Engineer: The target is the phosphocarrier protein HPr: MSEANGQPLVRELPILNKKGLHARASAKFVQTVENFPDAEVKVTRNGETVHGSSIMGLMMLSAGIGSSITVETSGAQAAEAMAAIEALLADRFHEEE

The starting antibody Fv, numbered sequentially along its heavy (H:) and light (L:) chains, is: VH: QVKLVQSGAEVKKPGASVKVSCKASGYNFESYIIAWVRQAPGQGLEWIGEILALFQDTNYAQKFQGRATMTADTSTSTVYMELSSLRSEDTAVYYCARLGVYFPSQNVWGQGTTVTVSS VL: DIQMTQSPSSLSASVGDRVTITCQASQDLINRLNWYQQKPGKAPKLLIYYASTLKSGVPSRFSGSGSGTDYTFTISSLQPEDIATYYCQQSKKELWTFGGGTKVEIK

This is the structural model for those sequences.
Amino acid sequence: MSEANGQPLVRELPILNKKGLHARASAKFVQTVENFPDAEVKVTRNGETVHGSSIMGLMMLSAGIGSSITVETSGAQAAEAMAAIEALLADRFHEEE
Amino acid sequence: QVKLVQSGAEVKKPGASVKVSCKASGYNFESYIIAWVRQAPGQGLEWIGEILALFQDTNYAQKFQGRATMTADTSTSTVYMELSSLRSEDTAVYYCARLGVYFPSQNVWGQGTTVTVSS
Amino acid sequence: DIQMTQSPSSLSASVGDRVTITCQASQDLINRLNWYQQKPGKAPKLLIYYASTLKSGVPSRFSGSGSGTDYTFTISSLQPEDIATYYCQQSKKELWTFGGGTKVEIK
Repeated sequence: MSEANGQPLVRELPILNKKGLHARASAKFVQTVENFPDAEVKVTRNGETVHGSSIMGLMMLSAGIGSSITVETSGAQAAEAMAAIEALLADRFHEEE
Repeated sequence: QVKLVQSGAEVKKPGASVKVSCKASGYNFESYIIAWVRQAPGQGLEWIGEILALFQDTNYAQKFQGRATMTADTSTSTVYMELSSLRSEDTAVYYCARLGVYFPSQNVWGQGTTVTVSS
Repeated sequence: DIQMTQSPSSLSASVGDRVTITCQASQDLINRLNWYQQKPGKAPKLLIYYASTLKSGVPSRFSGSGSGTDYTFTISSLQPEDIATYYCQQSKKELWTFGGGTKVEIK
């Protein structure tokens, strides 16, 4: 449920693709985030927080299949960014598995 | 402004190779996947493969496995697609594209490169 | 690879006619299906994404519908500038694949 004026949203999202947040998946995450210039995205796993626009940061979270990441979106496009990120992960980063 | 600008037309003989370039601008080149699609005269669109420049991470359609080679030069923000052992059936317009799943702003196509294979 | 079967391969219609193009996939696309317009000598232009969402700036006479394996593209009232070839394209699974195209002409 999103708020007007870009209130922060926080969601815990499962990793459903076989390879997890490997290079290509992390690139797709960044590409998704970059469609929302008025949203800031942070991703946390095991106490480590990285920017959603950093491929290397996302990969270093080491999020494999069956794990989860916590995604926070804020700013004017927070709701739109979160919905897109949820869809990408639910769609297994458009990977066969 | 995101732009993809391709190299000029090529004429090749059967058995030769062709290397088409695609120069990107207006975005973080290393972080985006670039796809290659071709279209033979009077035919539909055919996917060749794709590349993520950051790690030279490639994925090829089965039909082109072993014949197509994609590389990226991050210093010039340029992707290359090389197709070897050319036949007349490879005559086509070759497009590079940055294609997104959900957002029109990610759908950017190069202008196309005509490759003609004839004896 | 997901096979995409598009029909008809060509059609001819009068200005003002309703035009319908269909696309069938070899597996459930979960609405990950796009429609492109291509005019001669030009790169394809995205019209509809996610099966039914119209790209900004595309006239409302264009629409998409369907789900699962069966999708439909409609031009509600054909205009002269709609002469083009139309393609469906699945975006569920890399590598993405295109339908065979439908050439639309004015009779």

Analyst: Every structure and outcome here is predicted, with no binding measurement behind it.

Engineer: H:Asp57 in CDR-H2 packs against the target's Arg24, forming a salt bridge and a backbone hydrogen bond. Tell me whether H:aspartate 57 to leucine affects binding.

Analyst: It seems to: predicted binding weakens sharply, and the complex has no reliable pose. Leucine cannot pair with arginine's charge, which this design probably depends on.

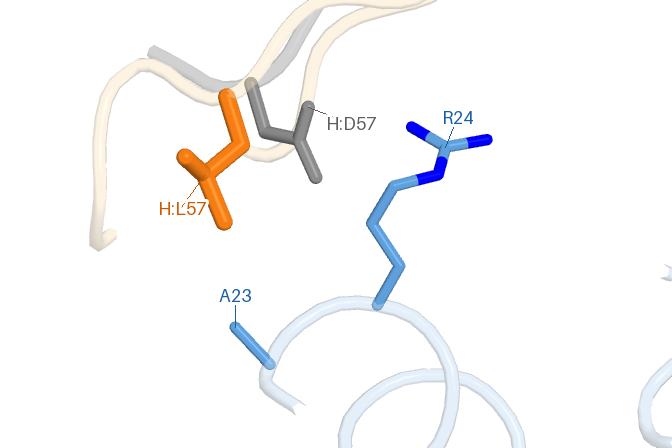
H:aspartate 57 to leucine near Ala23 and Arg24, with the old side chain gray, the new one orange and the target blue. Here and below, any dashes link polar atoms that lie close in one sampled model; some don't hold up in repeat predictions, and the text doesn't count them.

Engineer: H:Ile33 lies against Arg24 and Lys28, and H:Tyr102 against Ala87, Leu88 and His94. What is the net effect of H:isoleucine 33 to glutamate with H:tyrosine 102 to proline?

Analyst: A net gain in predicted binding, so this variant becomes the template, the design to beat. H:Glu33 makes a salt bridge with Arg24 and a hydrogen bond to Gln31, while H:Pro102 only grazes Thr32 and His94. An acid plausibly suits this basic patch, and proline may stiffen CDR-H3, but their contributions can't be separated.

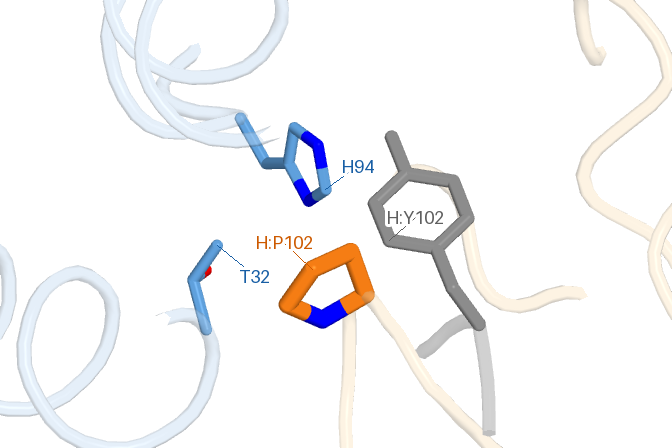
H:tyrosine 102 to proline near Thr32 and His94, with the old binder overlaid on the new pose.

Engineer: H:Asp57 still pairs with Arg24, and H:Gly100 has no steady contact. What does H:aspartate 57 to leucine, together with H:glycine 100 to lysine, do to the complex?

Analyst: It is predicted to strengthen it, and both replacements enter the template. H:Leu57 keeps the packing and backbone bond with Arg24. H:Lys100 rests on Gln31 and hydrogen-bonds to Asn35, and H:Val101 gains a backbone bond to Gln31. Perhaps the aspartate is dispensable now that H:Glu33 pairs with Arg24, or perhaps the lysine outweighs its loss.

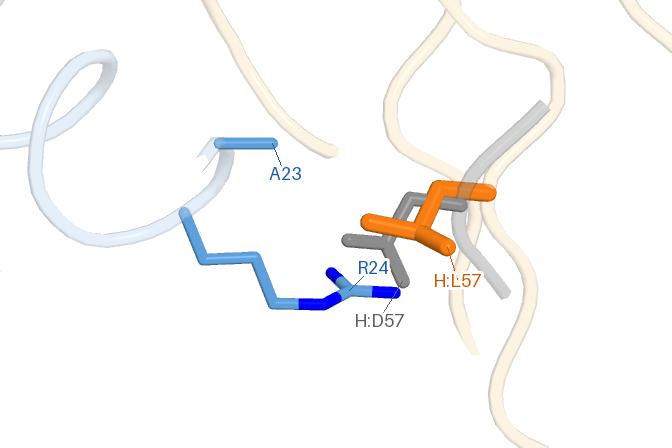
H:aspartate 57 to leucine beside Ala23 and Arg24.

Engineer: H:Pro102 now sits against Lys28, Gln31 and His94. Quick sanity check on H:proline 102 to lysine: gain, loss, or wash?

Analyst: A large predicted loss, with no dependable pose. The loop may need proline's rigidity, and a long, positive side chain may fit poorly near Lys28.

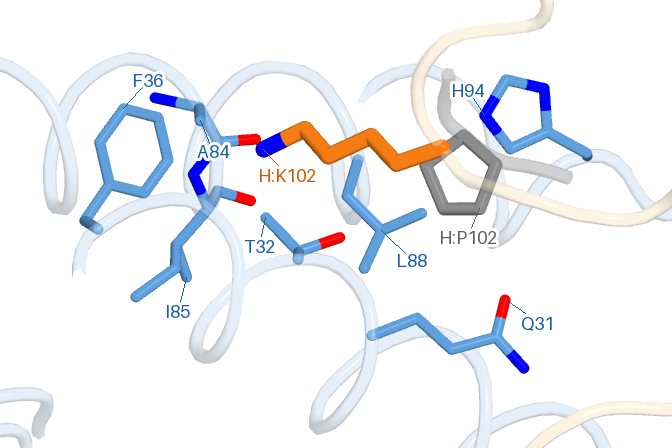
H:proline 102 to lysine, overlaid on the earlier pose near Gln31, Thr32, Phe36, Leu88 and His94.

Engineer: H:Val101 touches Lys28 and His94, and its backbone bonds to Gln31. Does H:valine 101 to glutamine affect binding?

Analyst: It doesn't appear to in the prediction, so valine stays. Glutamine loses His94 but retains the Lys28 contact and the backbone bond, which may matter more than the side chain's identity.

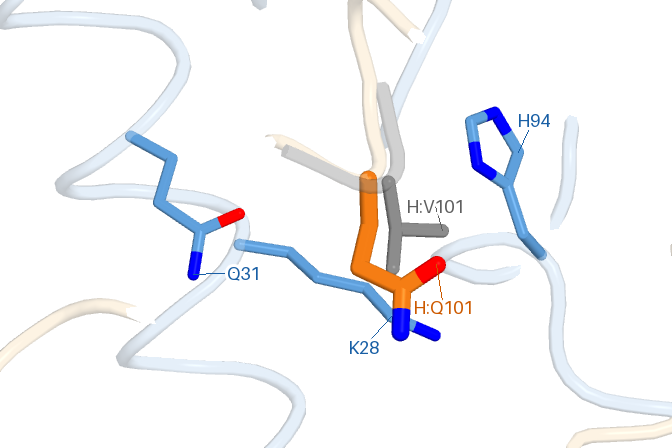
H:valine 101 to glutamine among Lys28, Gln31 and His94.

Engineer: H:Phe103 packs against Thr32 and Asn35. L:Arg32 has a salt bridge with Asp91 and leans on His94. What is the net effect of H:phenylalanine 103 to tyrosine plus L:arginine 32 to tyrosine?

Analyst: A heavy loss in computed binding. H:Tyr103 holds only Asn35, and H:Gln106 loses its hydrogen bond to that residue. L:Tyr32 hydrogen-bonds to Asp91 and His94, but cannot supply the charge pair. Either replacement could be responsible.

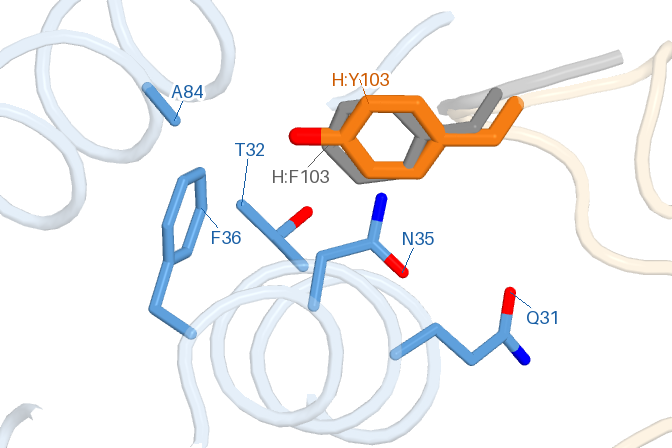
H:phenylalanine 103 to tyrosine near Gln31, Thr32, Asn35 and Phe36.

Engineer: H:Lys100 contacts Gln31 and Asn35, and L:Arg32 has Asp91 and His94. What does H:lysine 100 to valine with L:arginine 32 to tyrosine do?

Analyst: It weakens the modelled complex. The short, nonpolar valine just brushes Gln31 and cannot bond to Asn35. Tyrosine again trades the Asp91 salt bridge for a hydrogen bond. Both variants carrying it fare worse, which suggests keeping the arginine, though neither isolates it.

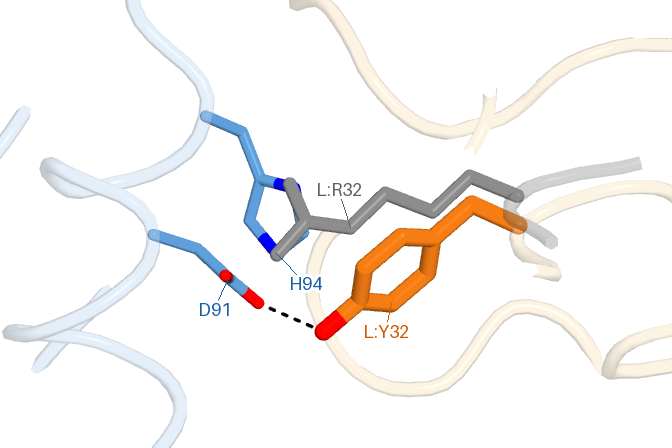
L:arginine 32 to tyrosine beside Asp91 and His94, with the old binder overlaid on the new pose.

Engineer: L:Lys93 in CDR-L3 lies against Glu96. L:lysine 93 to serine: gain, loss, or wash?

Analyst: A predicted gain, and serine joins the template. It hardly reaches Glu96, but L:Arg32 adds hydrogen bonds to the backbone of His94 and Glu95. The smaller residue may let the target's tail settle against that arginine.

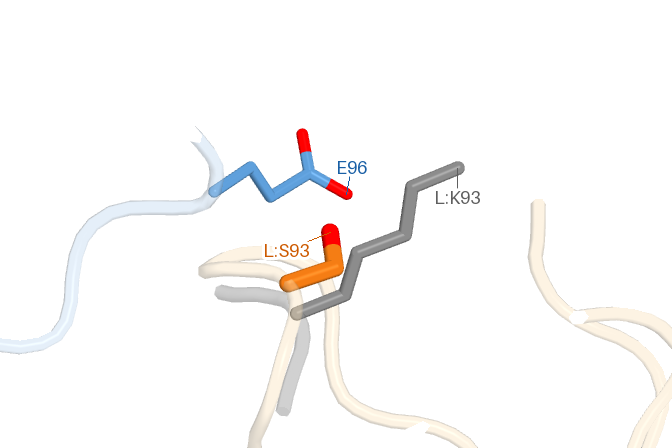
L:lysine 93 to serine next to Glu96.

Engineer: H:Phe103 now covers Thr32, Asn35 and Phe36. Tell me whether H:phenylalanine 103 to threonine affects binding.

Analyst: It seems to: predicted binding weakens. Threonine makes only glancing contact with Asn35, and H:Pro102 comes off Lys28. The likely cost is lost packing with nothing to compensate.

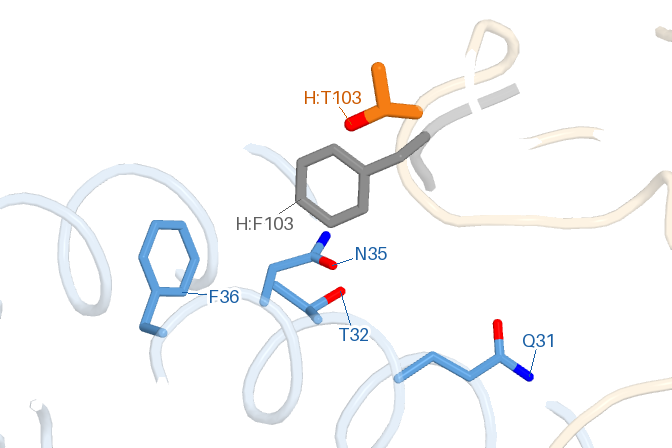
H:phenylalanine 103 to threonine near Gln31, Thr32, Asn35 and Phe36.

Engineer: H:Tyr32 in CDR-H1 packs on Gln31 and Glu34 and hydrogen-bonds to the latter. What is the net effect of H:tyrosine 32 to arginine, with H:phenylalanine 103 to methionine at the Thr32, Asn35 and Phe36 patch?

Analyst: A steep predicted loss, and the binder's placement becomes uncertain. Swapping two rings for flexible chains may remove too much shape complementarity, though the blame can't be divided.

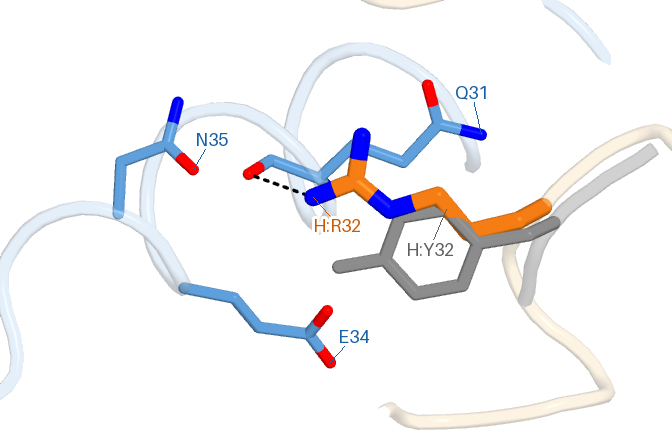
H:tyrosine 32 to arginine near Gln31, Glu34 and Asn35.

Engineer: At that same patch, what does H:phenylalanine 103 to proline do to the complex?

Analyst: Nothing notable in the prediction, and the template keeps phenylalanine. Proline, like threonine, merely skims Asn35, but here H:Pro102 gains a backbone hydrogen bond to it. That bond, or a stiffer loop, may offset the lost packing.

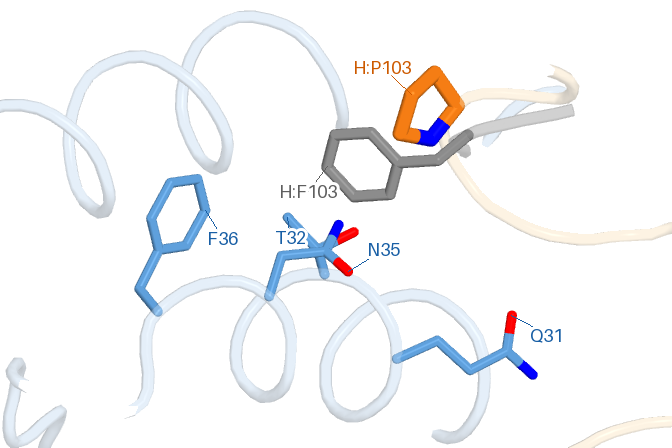
H:phenylalanine 103 to proline near Gln31, Thr32, Asn35 and Phe36.

Engineer: Back to H:Tyr32 and its hold on Gln31 and Glu34. H:tyrosine 32 to glutamate: gain, loss, or wash?

Analyst: A large computed loss. Glutamate finds no lasting contact, and H:Pro102 leaves Lys28 and Gln31, despite a new salt bridge between H:Glu33 and Lys28. Losing the ring probably hurts, and Glu34 may also repel the acid.

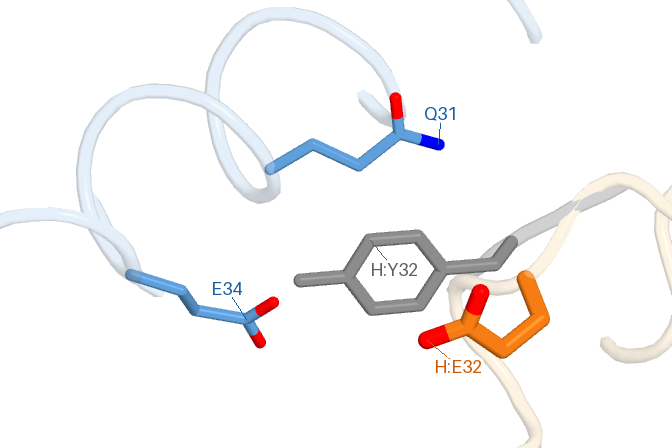
H:tyrosine 32 to glutamate beside Gln31 and Glu34.

Engineer: With the same two partners, does H:tyrosine 32 to leucine affect binding?

Analyst: It seems to: predicted binding falls sharply. Leucine doesn't hold either residue, and H:Pro102 again loses Gln31, although H:Ser31 picks up Glu34. Since leucine is uncharged, repulsion can't be the common cause. Tyrosine's flat ring and hydroxyl are the likelier explanation.

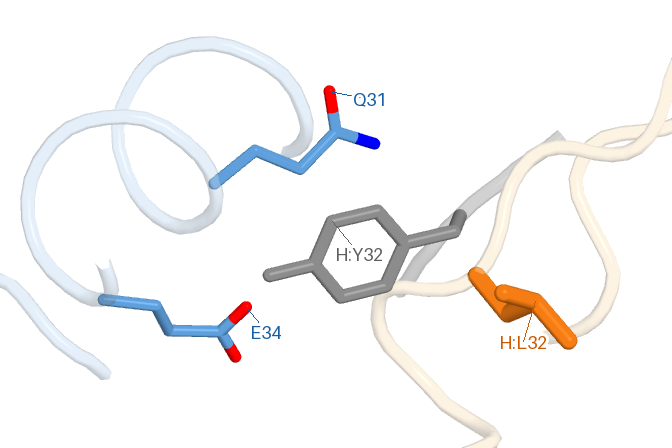
H:tyrosine 32 to leucine beside Gln31 and Glu34.

Engineer: H:Leu57 has its backbone bond to Arg24, and L:Tyr50 lightly touches His94. What is the net effect of H:leucine 57 to tyrosine with L:tyrosine 50 to arginine?

Analyst: A net loss in modelled binding. H:Tyr57 only grazes Arg24, H:Leu52 loses its packing there, and L:Arg50 makes no stable contact. The bulky ring may disturb the fit around Arg24, but the light-chain replacement could contribute too.

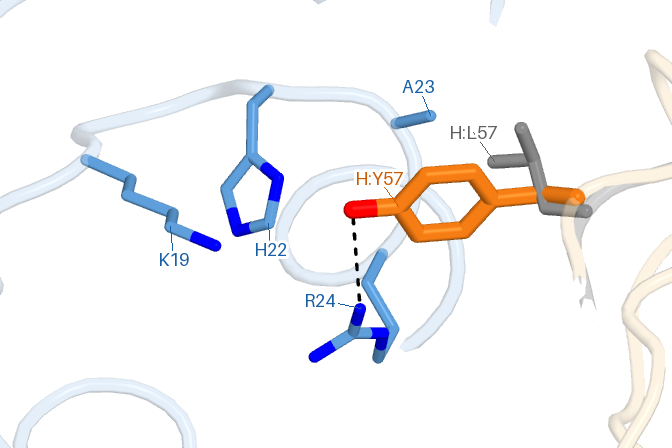
H:leucine 57 to tyrosine near Lys19, His22, Ala23 and Arg24.

Engineer: H:Thr58 is at the edge of Arg24's reach. What does H:threonine 58 to glutamate do?

Analyst: Nothing notable is predicted, so threonine stays. Glutamate remains just as peripheral and forms no salt bridge. An opposite charge apparently needs to be well placed to help.

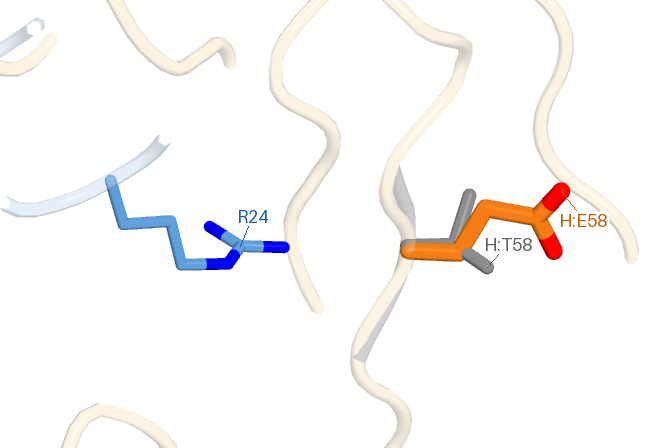
H:threonine 58 to glutamate near Arg24.

Engineer: Which design comes out best overall?

Analyst: The template carrying H:Glu33, H:Leu57, H:Lys100, H:Pro102 and L:Ser93. It is predicted to bind far better than the start, with a confidently modelled interface: VH: QVKLVQSGAEVKKPGASVKVSCKASGYNFESYEIAWVRQAPGQGLEWIGEILALFQLTNYAQKFQGRATMTADTSTSTVYMELSSLRSEDTAVYYCARLKVPFPSQNVWGQGTTVTVSS VL: DIQMTQSPSSLSASVGDRVTITCQASQDLINRLNWYQQKPGKAPKLLIYYASTLKSGVPSRFSGSGSGTDYTFTISSLQPEDIATYYCQQSKSELWTFGGGTKVEIK

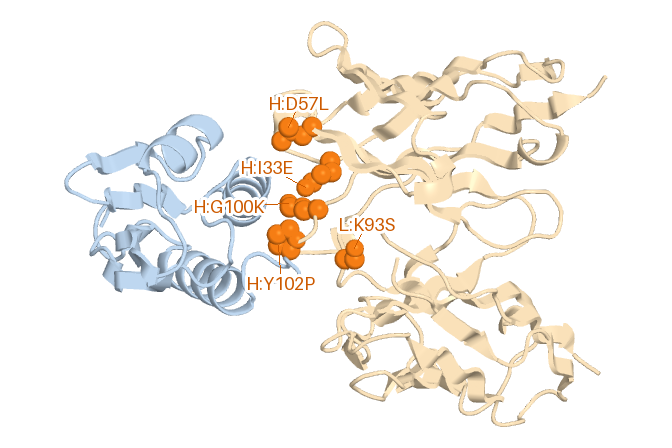
The final complex, with the target pale blue, the binder pale orange and the side chains that differ from the start as orange spheres.

Engineer: What does this target want from a binder?

Analyst: The predictions favor acidic partners for Arg24, here H:Glu33 and L:Glu94, alongside the backbone bond from H:Leu57. On the same helix, Gln31 and Glu34 suit tyrosine at H:32, and Lys28 and Gln31 suit proline at H:102. Phenylalanine at H:103 covers Thr32, Asn35 and Phe36, though proline does about as well. H:Lys100 arrives in an improved variant, but its contacts don't persist in the final model.

Hydrophobic H:Leu54 and H:Phe55 cover Ile55, Met56 and Met59, although neither is varied. Toward the target's tail, the predictions favor arginine at L:32 for Asp91 and the nearby backbone, with a small serine at L:93.

They disfavor glutamate or leucine at H:32, lysine at H:102, threonine at H:103, and removing a salt bridge to Arg24 without supplying another.